# Nanobody design against a Frankiaceae FkbM family methyltransferase

Target sequence: MALTSSLAERIPDKVFASAIAYAHRRFEPILSQVRMFVDPHQTAVDVGAWYGPWTYWLSRVARSVVTVEANPELADFVARTAPSNVTVVPKAASDTAGTARLWLPPGGRGTEGRASLLRPTGRDAAGASAAEGRTVDVETIRLDSLDLRDVGLIKVDVEGHELAVLRGAEGLVRRFRPVLVVEVEDARSPAADTLDLLASWGYEGTFHLDGVWHRLEGFDLVGHQRGMEAVAQHGYLRAVAEGTGDSYVNTIVFRPRAARI

Starting nanobody, numbered sequentially rather than by an antibody scheme: QVQLQESGGGLVQAGGSLRLSCAASERISNFYYMGWFRQAPGREREFLAQIDRRGYLSYYAESVKDRTTISRDNAKNTVYLEMNNLNADDTGIYFCAASRRPGRASSEGYVYWGQGTQVTVSS

Computed backbone of the complex, before any changes:
Amino acid sequence: MALTSSLAERIPDKVFASAIAYAHRRFEPILSQVRMFVDPHQTAVDVGAWYGPWTYWLSRVARSVVTVEANPELADFVARTAPSNVTVVPKAASDTAGTARLWLPPGGRGTEGRASLLRPTGRDAAGASAAEGRTVDVETIRLDSLDLRDVGLIKVDVEGHELAVLRGAEGLVRRFRPVLVVEVEDARSPAADTLDLLASWGYEGTFHLDGVWHRLEGFDLVGHQRGMEAVAQHGYLRAVAEGTGDSYVNTIVFRPRAARI
Amino acid sequence: QVQLQESGGGLVQAGGSLRLSCAASERISNFYYMGWFRQAPGREREFLAQIDRRGYLSYYAESVKDRTTISRDNAKNTVYLEMNNLNADDTGIYFCAASRRPGRASSEGYVYWGQGTQVTVSS
Repeated sequence: MALTSSLAERIPDKVFASAIAYAHRRFEPILSQVRMFVDPHQTAVDVGAWYGPWTYWLSRVARSVVTVEANPELADFVARTAPSNVTVVPKAASDTAGTARLWLPPGGRGTEGRASLLRPTGRDAAGASAAEGRTVDVETIRLDSLDLRDVGLIKVDVEGHELAVLRGAEGLVRRFRPVLVVEVEDARSPAADTLDLLASWGYEGTFHLDGVWHRLEGFDLVGHQRGMEAVAQHGYLRAVAEGTGDSYVNTIVFRPRAARI
Repeated sequence: QVQLQESGGGLVQAGGSLRLSCAASERISNFYYMGWFRQAPGREREFLAQIDRRGYLSYYAESVKDRTTISRDNAKNTVYLEMNNLNADDTGIYFCAASRRPGRASSEGYVYWGQGTQVTVSS
């Protein structure tokens, strides 16, 4: 609806940040349970923040939040709207430090402002090419280079680049053994590679589906994702209203096996 | 057995453009990085560009970044290199390469290589 997208752009930034944070709890109900994963005396890291719904809720429970967001417009939005215990790093987390071009596909995160809420969530639009989107020069970093201390949770949702982010955080993971909340989407990057890496670090996974926590072990994640393509076609606002965000699994909570003792 | 096949080389006039293609024998999403390299006669193989699994981050050699684009088409299982404003120094054999692992930051991390395609730039 054209009026809806125009109205969305007129909302004050802090009001929009709050609105999206509350709406996102319906899209990812795991956010309503974030206190179960976050030590209030530790730092949480939010990689791939978008409009900052994870940053918003983490900042209310963690001692501090470090938000790493590659899209300059989204990073600036989070910096303007976040509380004082949040530090925004406007860079792309990766396995390599340097300079790169970030491709922003048509209809993707941050490419069309707030109108993107009306577009289908889930998998990318098929067949998009570099010529159809925009590119932005960005600095890349390894999370290990940020000299972070006392990290209790790292959330990683970077549109299929998660394994490289995890490789760049290996030192932090070995040192602090944080809870890792990772988007695992087989269509974007083979799920087995991420799962195998985290298992090699002594981590095990759980996920939330239709109101219930499950162990990842023995669950056919790839088969589930292929069978649930219709749910992935819902727009963000429709998914929030219908509560179908919890019917599709792509966010896994990983914990070290020793941390459960 | 991974096979990479380059195409699109040949003779190009100085100031012109090239578009190379690299077809793979398996899903290109199985590789963390795909990249393009070139080798002039008597010189070492030179990195040009690489692209991650989804094409969100692409890296370019400083000498060519302003006139070069790497891209991918998942439906065709193909990676492309476009380069504009060619000059004689761009003459060489162009190779497609792939790596299954992140954390190998240099060209030395590439395990799979195509046979190469010749590009010749005439003045």

All structures and binding effects described here are computed, and none has been measured.

## CDR2 and its neighboring loops

The first step makes p.Arg53Gly, p.Ser58Gly and p.Tyr110Glu in the nanobody, and predicted affinity falls. In CDR2, Arg53 forms a salt bridge with target Asp193 and a hydrogen bond with Ser189, while Ser58 pairs backbone to backbone with target Arg101. Tyr110 in CDR3 has no lasting contact. The variant cannot be placed reliably, so its new contacts are unknown.

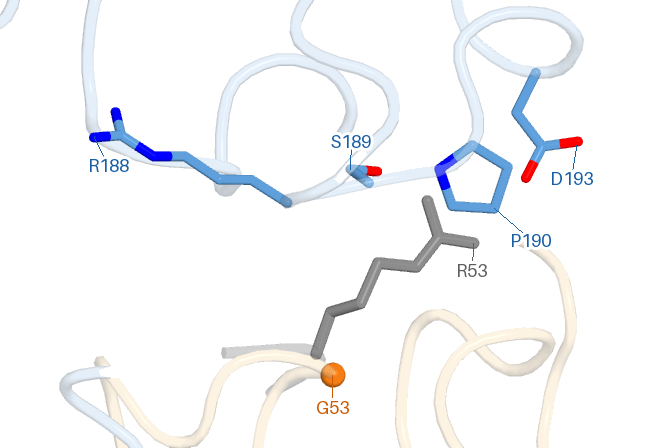
p.Arg53Gly near target Ser189 and Asp193, with the old side chain gray, the new one orange and target residues blue. These views use one predicted model apiece and draw its polar contacts as dashes; the text goes by what most predictions agree on, which may be fewer bonds.

With p.Ser29Gly and p.Ser58Tyr, the nanobody scores below the starting design and has no dependable pose. Ser29 in CDR1 only grazes target Pro190. Tyrosine could in principle keep the backbone bond at 58, so the old contacts offer no clear explanation.

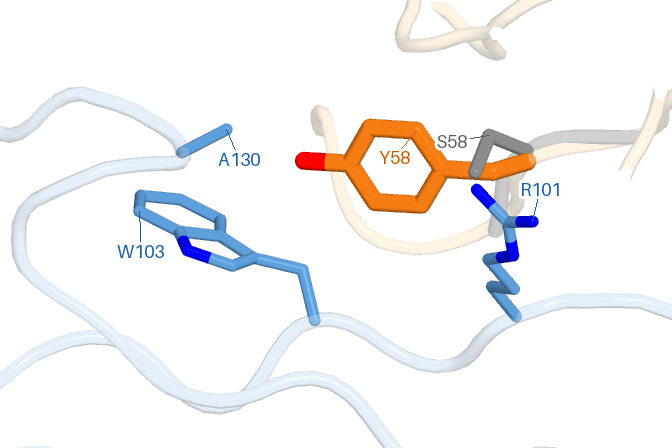
p.Ser58Tyr overlaid on the earlier pose, near target Arg101 and Trp103.

The pair p.Asp52Tyr and p.Tyr59Gln is expected to give a weaker binder. In CDR2, Asp52 hydrogen-bonds to target His161, and Tyr59 bonds to target Ser94 while resting against Ala100 and Thr140. Glutamine lacks that broad packing face, but the new pose is too uncertain to separate the two mutations.

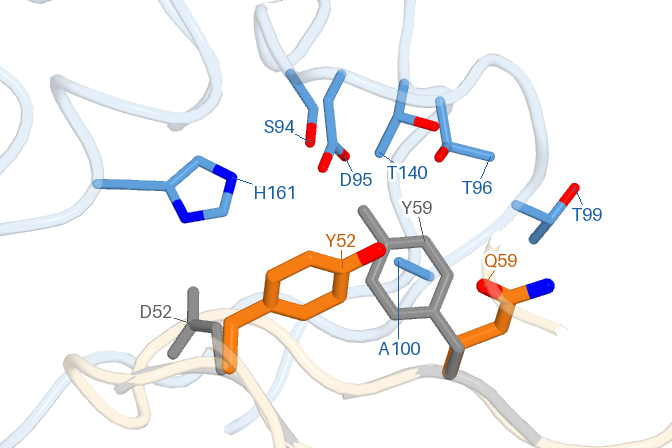
p.Tyr59Gln and p.Asp52Tyr overlaid on the earlier pose, near target Ser94, Ala100 and His161.

Predicted affinity drops with p.Arg54Lys, p.Tyr56Val and p.Tyr59Gly, and no clear binding mode emerges. Nanobody Tyr56 lies against target Leu102 and Glu159, and Arg54 bonds to the Glu159 backbone. Removing two aromatic rings probably costs packing, while lysine keeps a positive charge at a position close to target Arg188.

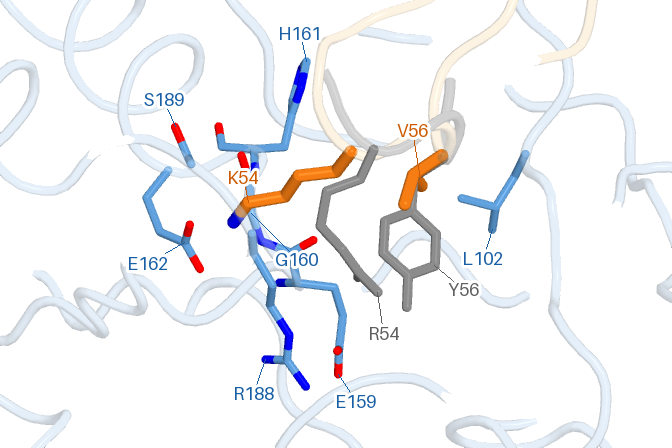
p.Tyr56Val and p.Arg54Lys overlaid on the earlier pose, near target Leu102, Glu159 and Arg188.

Combining p.Arg54Glu with p.Leu57Asp scores below the starting design, with the pose unresolved. Glutamate might complement target Arg188, but nanobody Leu57 sits among target Ala92, Leu102 and His161. Burying an aspartate in that largely nonpolar spot would probably be costly.

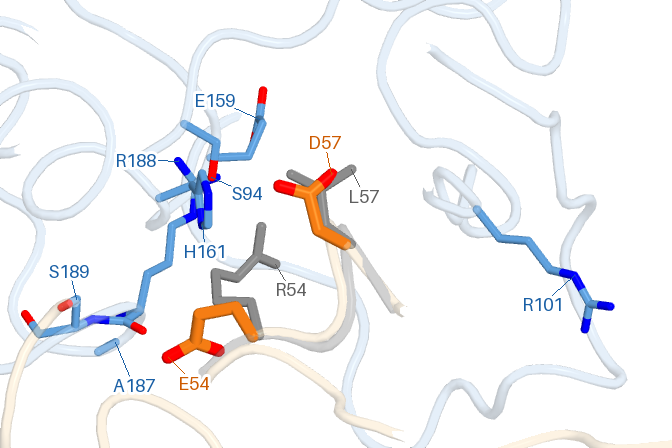
p.Leu57Asp and p.Arg54Glu overlaid on the earlier pose, near target His161 and Arg188.

With p.Arg54Ser and p.Arg101Ser, predicted affinity rises sharply, and this becomes the best design so far. Ser54 gives up arginine's bond to the target Glu159 backbone and settles against Gly160, plausibly relieving repulsion from Arg188. Nanobody position 101, in CDR3, has no persistent contact before or after, though its share cannot be isolated.

Elsewhere, nanobody Arg27 gains a salt bridge with target Asp186, Tyr32 replaces Tyr33 in bonding to target Asp95, and Tyr59 loses its bond to target Ser94.

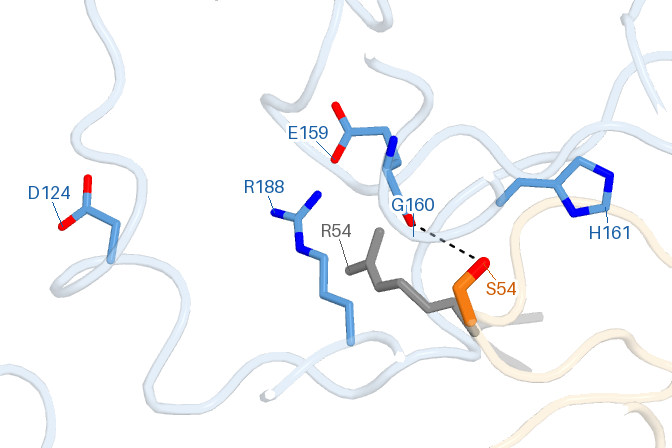
p.Arg54Ser beside target Glu159, Gly160 and Arg188.

Adding p.Arg53Gly and p.Tyr56Asn is expected to give a much weaker binder, and its placement is uncertain. Glycine cannot make the salt bridge to target Asp193. Asparagine is probably too small and polar to replace a ring that now lies against target Leu102, Val158, Glu159 and His161.

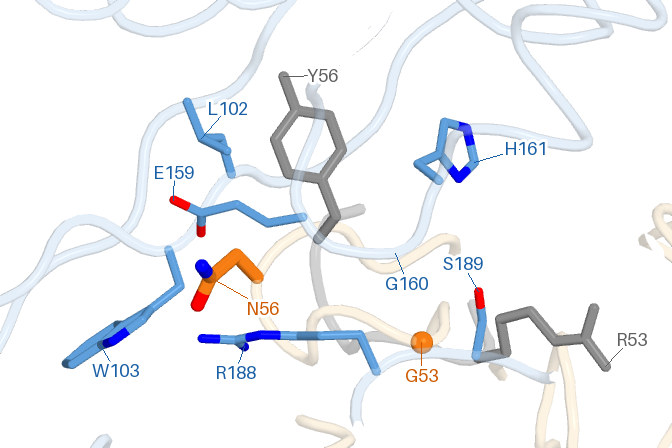
p.Tyr56Asn and p.Arg53Gly near target Leu102, His161 and Ser189.

Pairing p.Tyr32Leu with p.Tyr56Asn scores far below the best design so far, again without a trustworthy pose. Tyr32 in CDR1 packs against target Leu163 and Arg167, and leucine has no hydroxyl to offer target Asp95. The recurrence of Asn56 casts suspicion on it without isolating its effect.

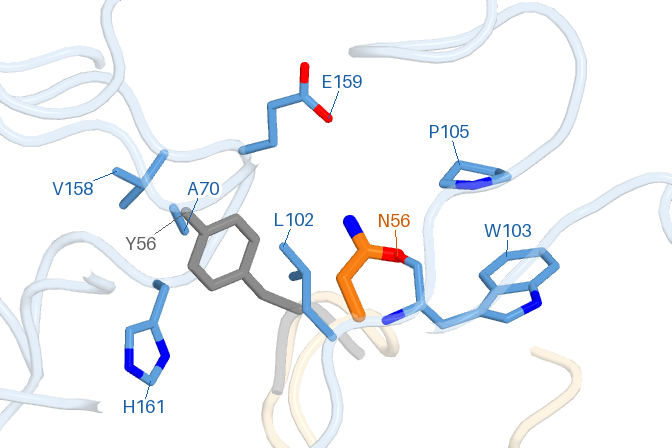
p.Tyr56Asn among target Leu102, Val158, Glu159 and His161.

## CDR3 and the near side of CDR2

Predicted affinity rises with p.Arg53Gly, p.Pro102Arg and p.Ser106Asp, and all three are carried forward. Gly53 loses arginine's bonds to target Ser189 and Asp193 and just brushes Arg188. In CDR3, position 102 trades packing against target Arg167 for a faint contact with Asp193, and position 106 stays without a stable partner.

These local changes do not explain the gain. It may come from nanobody Ser29, which now bonds to the target Ala187 backbone and leans on Arg188, or from Tyr33 regaining its bond to target Asp95. The Arg53 salt bridge appears dispensable in this setting.

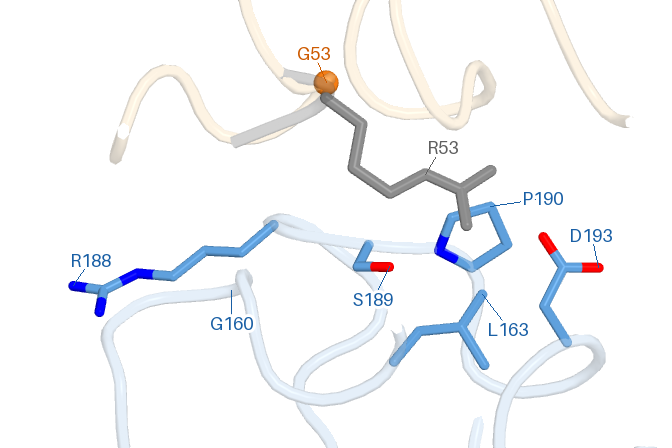
p.Arg53Gly beside target Arg188, Ser189 and Asp193.

The step with p.Ser58Gly and p.Arg102Pro is expected to yield a far weaker binder, which cannot be positioned with confidence. Nanobody Arg102 has little contact to lose, and proline was present in earlier well-defined complexes. Glycine at 58 may loosen the backbone that pairs with target Arg101, although either mutation could contribute.

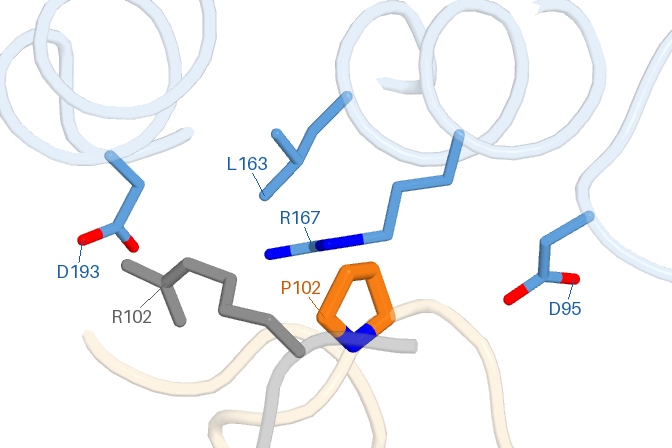
p.Arg102Pro overlaid on the earlier pose, near target Arg167 and Asp193.

With p.Asp52Tyr and p.Ala105Glu, the variant scores above the best design so far and takes its place. Tyr52 loses aspartate's hydrogen bond to target His161 but still packs there, and it takes over from nanobody Tyr33 in bonding to target Asp95. In CDR3, Glu105 makes a backbone hydrogen bond to target Arg167, where alanine had no regular contact.

Nanobody Tyr59 also picks up target Thr99 while losing a bond to Ser94, and framework Asp73 meets target Ser129. The earlier decline with Tyr52 may therefore reflect its partner Gln59 or the different background.

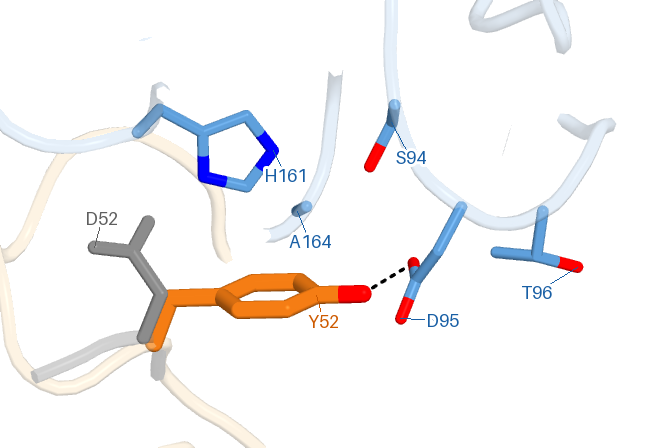
p.Asp52Tyr near target Asp95 and His161.

## Positions 55 to 58 and the target strand

Predicted affinity falls steeply with p.Tyr56Phe, p.Leu57Gln and p.Arg102Phe, leaving no credible pose. Phenylalanine keeps the ring at 56, and nanobody Arg102 has no steady partner by now. A plausible cause is polar glutamine replacing Leu57 against target Ala92, Ala100, Leu102 and His161, but this step cannot confirm it.

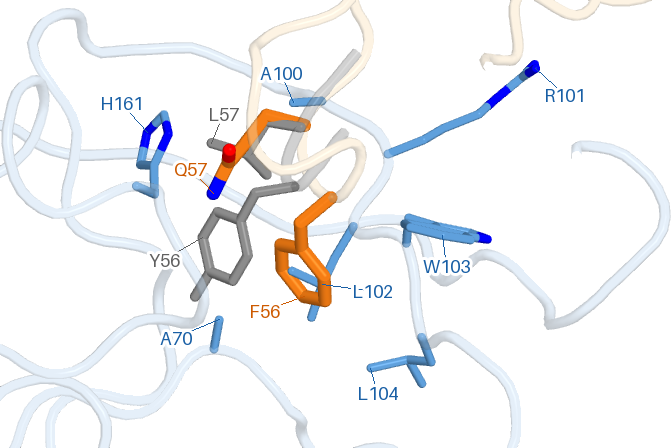
p.Tyr56Phe and p.Leu57Gln overlaid on the earlier pose, near target Ala100, Leu102 and His161.

The mutations p.Tyr56Glu and p.Ser107Asn score below the best design so far. Glu56 keeps the backbone bond to target Trp103 and rests against that residue, but loses the ring's contacts with Leu102, Val158, Glu159 and His161. Asn107 in CDR3 drops a marginal contact with target Arg167. New bonds from nanobody Ser54 to the target Gly160 and Arg188 backbones apparently do not compensate.

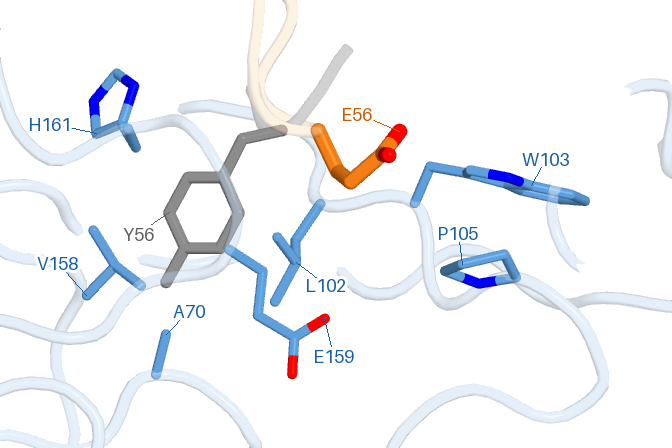
p.Tyr56Glu near target Leu102, Trp103 and Glu159.

Together, p.Gly55Asp, p.Tyr56Asp and p.Ser58Gly are expected to make a much weaker binder, with no well-defined pose. Nanobody Gly55 only skims target Trp103, though its flexibility may help the loop turn. Losing the ring at 56 and adding two negative charges near target Glu159 could both hurt.

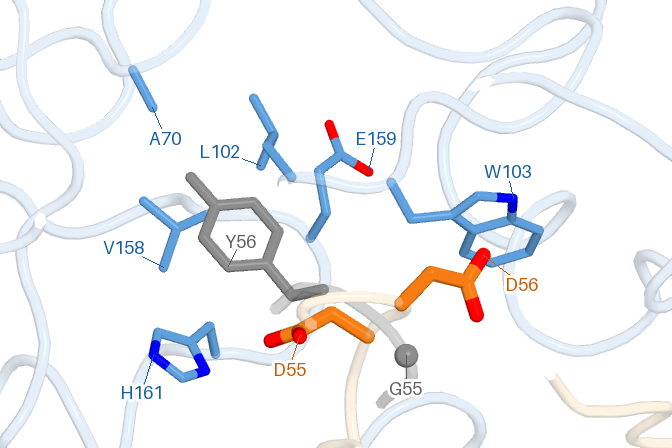
p.Tyr56Asp and p.Gly55Asp overlaid on the earlier pose, near target Trp103 and Glu159.

## Around target Asp95, Arg101 and His161

With p.Tyr32Gln and p.Ser54His, predicted affinity drops a long way and the nanobody shifts. Gln32 loses the bond to target Asp95 and retains only glancing contacts around Leu163 and Arg167. His54 gains a hydrogen bond to target His161, but nanobody Tyr56 moves off target Leu102, Val158 and His161 toward Trp103 and Pro105. The new bond seems a poor exchange for that packing.

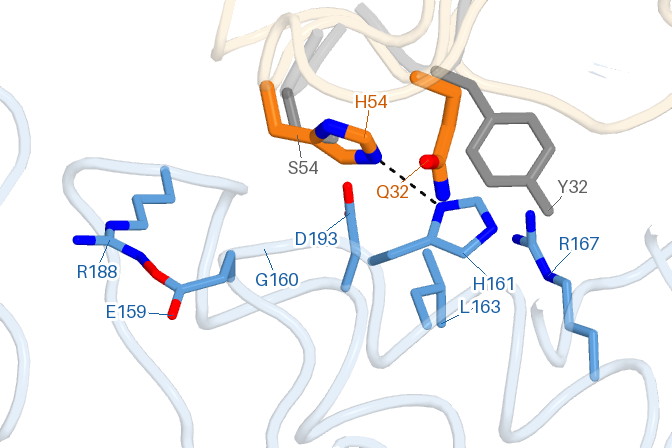
p.Ser54His and p.Tyr32Gln near target Gly160, His161, Leu163 and Arg167.

A variant with p.Tyr52Ser and p.Ser58Asp scores far below the best design so far, and its pose also moves. Ser52 no longer reaches target Asp95 and hardly meets His161, presumably because it is too short. Asp58 keeps the backbone pairing with target Arg101 but forms no salt bridge, and framework Thr68 loses its bond to that arginine.

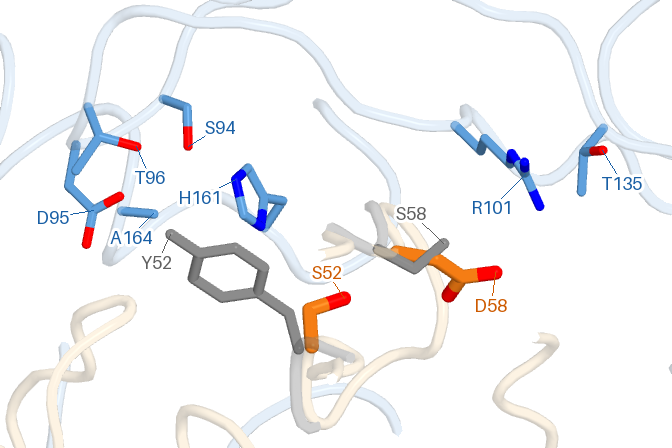
p.Tyr52Ser and p.Ser58Asp near target Asp95, Arg101 and His161.

Predicted affinity falls heavily with p.Tyr56Leu and p.Ser58Val. Both residues keep their backbone bonds, to target Trp103 and Arg101 respectively, and Val58 adds packing against Arg101. Leu56, however, reproduces none of tyrosine's packing, and nanobody Leu57 and Thr68 lose contacts with target Ala100 and Arg101. Backbone pairing and a hydrophobic side chain appear insufficient here.

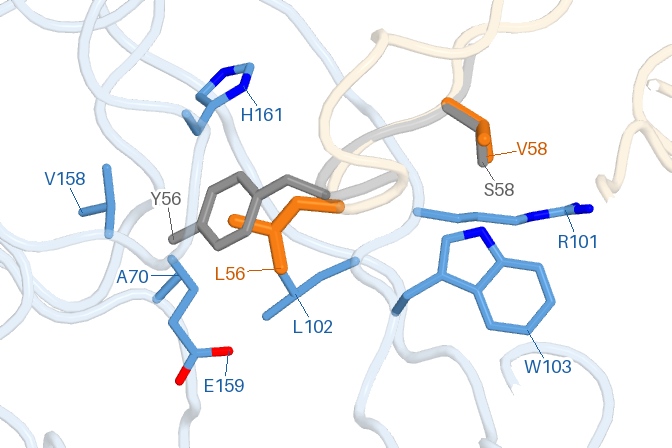
p.Tyr56Leu and p.Ser58Val near target Arg101, Leu102 and Trp103.

## The whole interface

The best design overall carries p.Asp52Tyr, p.Arg53Gly, p.Arg54Ser, p.Arg101Ser, p.Pro102Arg, p.Ala105Glu and p.Ser106Asp. It is expected to be a much stronger binder than the starting nanobody, and its modelled interface is confident.

Final sequence: QVQLQESGGGLVQAGGSLRLSCAASERISNFYYMGWFRQAPGREREFLAQIYGSGYLSYYAESVKDRTTISRDNAKNTVYLEMNNLNADDTGIYFCAASRSRGREDSEGYVYWGQGTQVTVSS

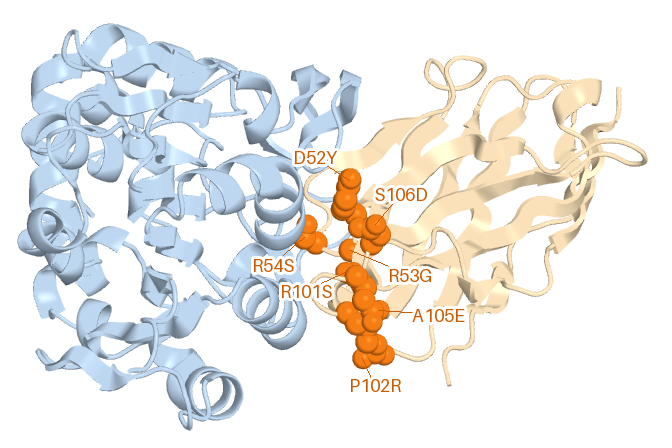
The final complex, with the target pale blue, the nanobody pale orange and side chains that differ from the start as orange spheres.

The predictions favor a CDR2 that pairs its backbone with target Arg101 and Trp103 and fills the surface around Leu102 and His161. That means tyrosine at nanobody position 56, nonpolar leucine at 57, serine at 58 and tyrosine at 59, which covers target Thr99 and Ala100. Framework Tyr60, Lys65 and Thr68 also hold target Arg101.

Tyrosines at nanobody positions 32 and 52 suit the neighboring patch, each bonding to target Asp95 while packing against the Leu163 to Arg167 helix or His161. Small, uncharged residues at 53 and 54 are favored beside target Gly160 and Arg188. At the edges, nanobody Arg27 and Ser29 engage the target loop from Asp186 to Arg188, and CDR3 hydrogen-bonds to target Arg167.

The predictions argue against shrinking the interface tyrosines, putting polar or charged residues at 57, replacing Ser58, and placing positive charge at 54. Since every step changes several residues, these preferences are inferences from combinations.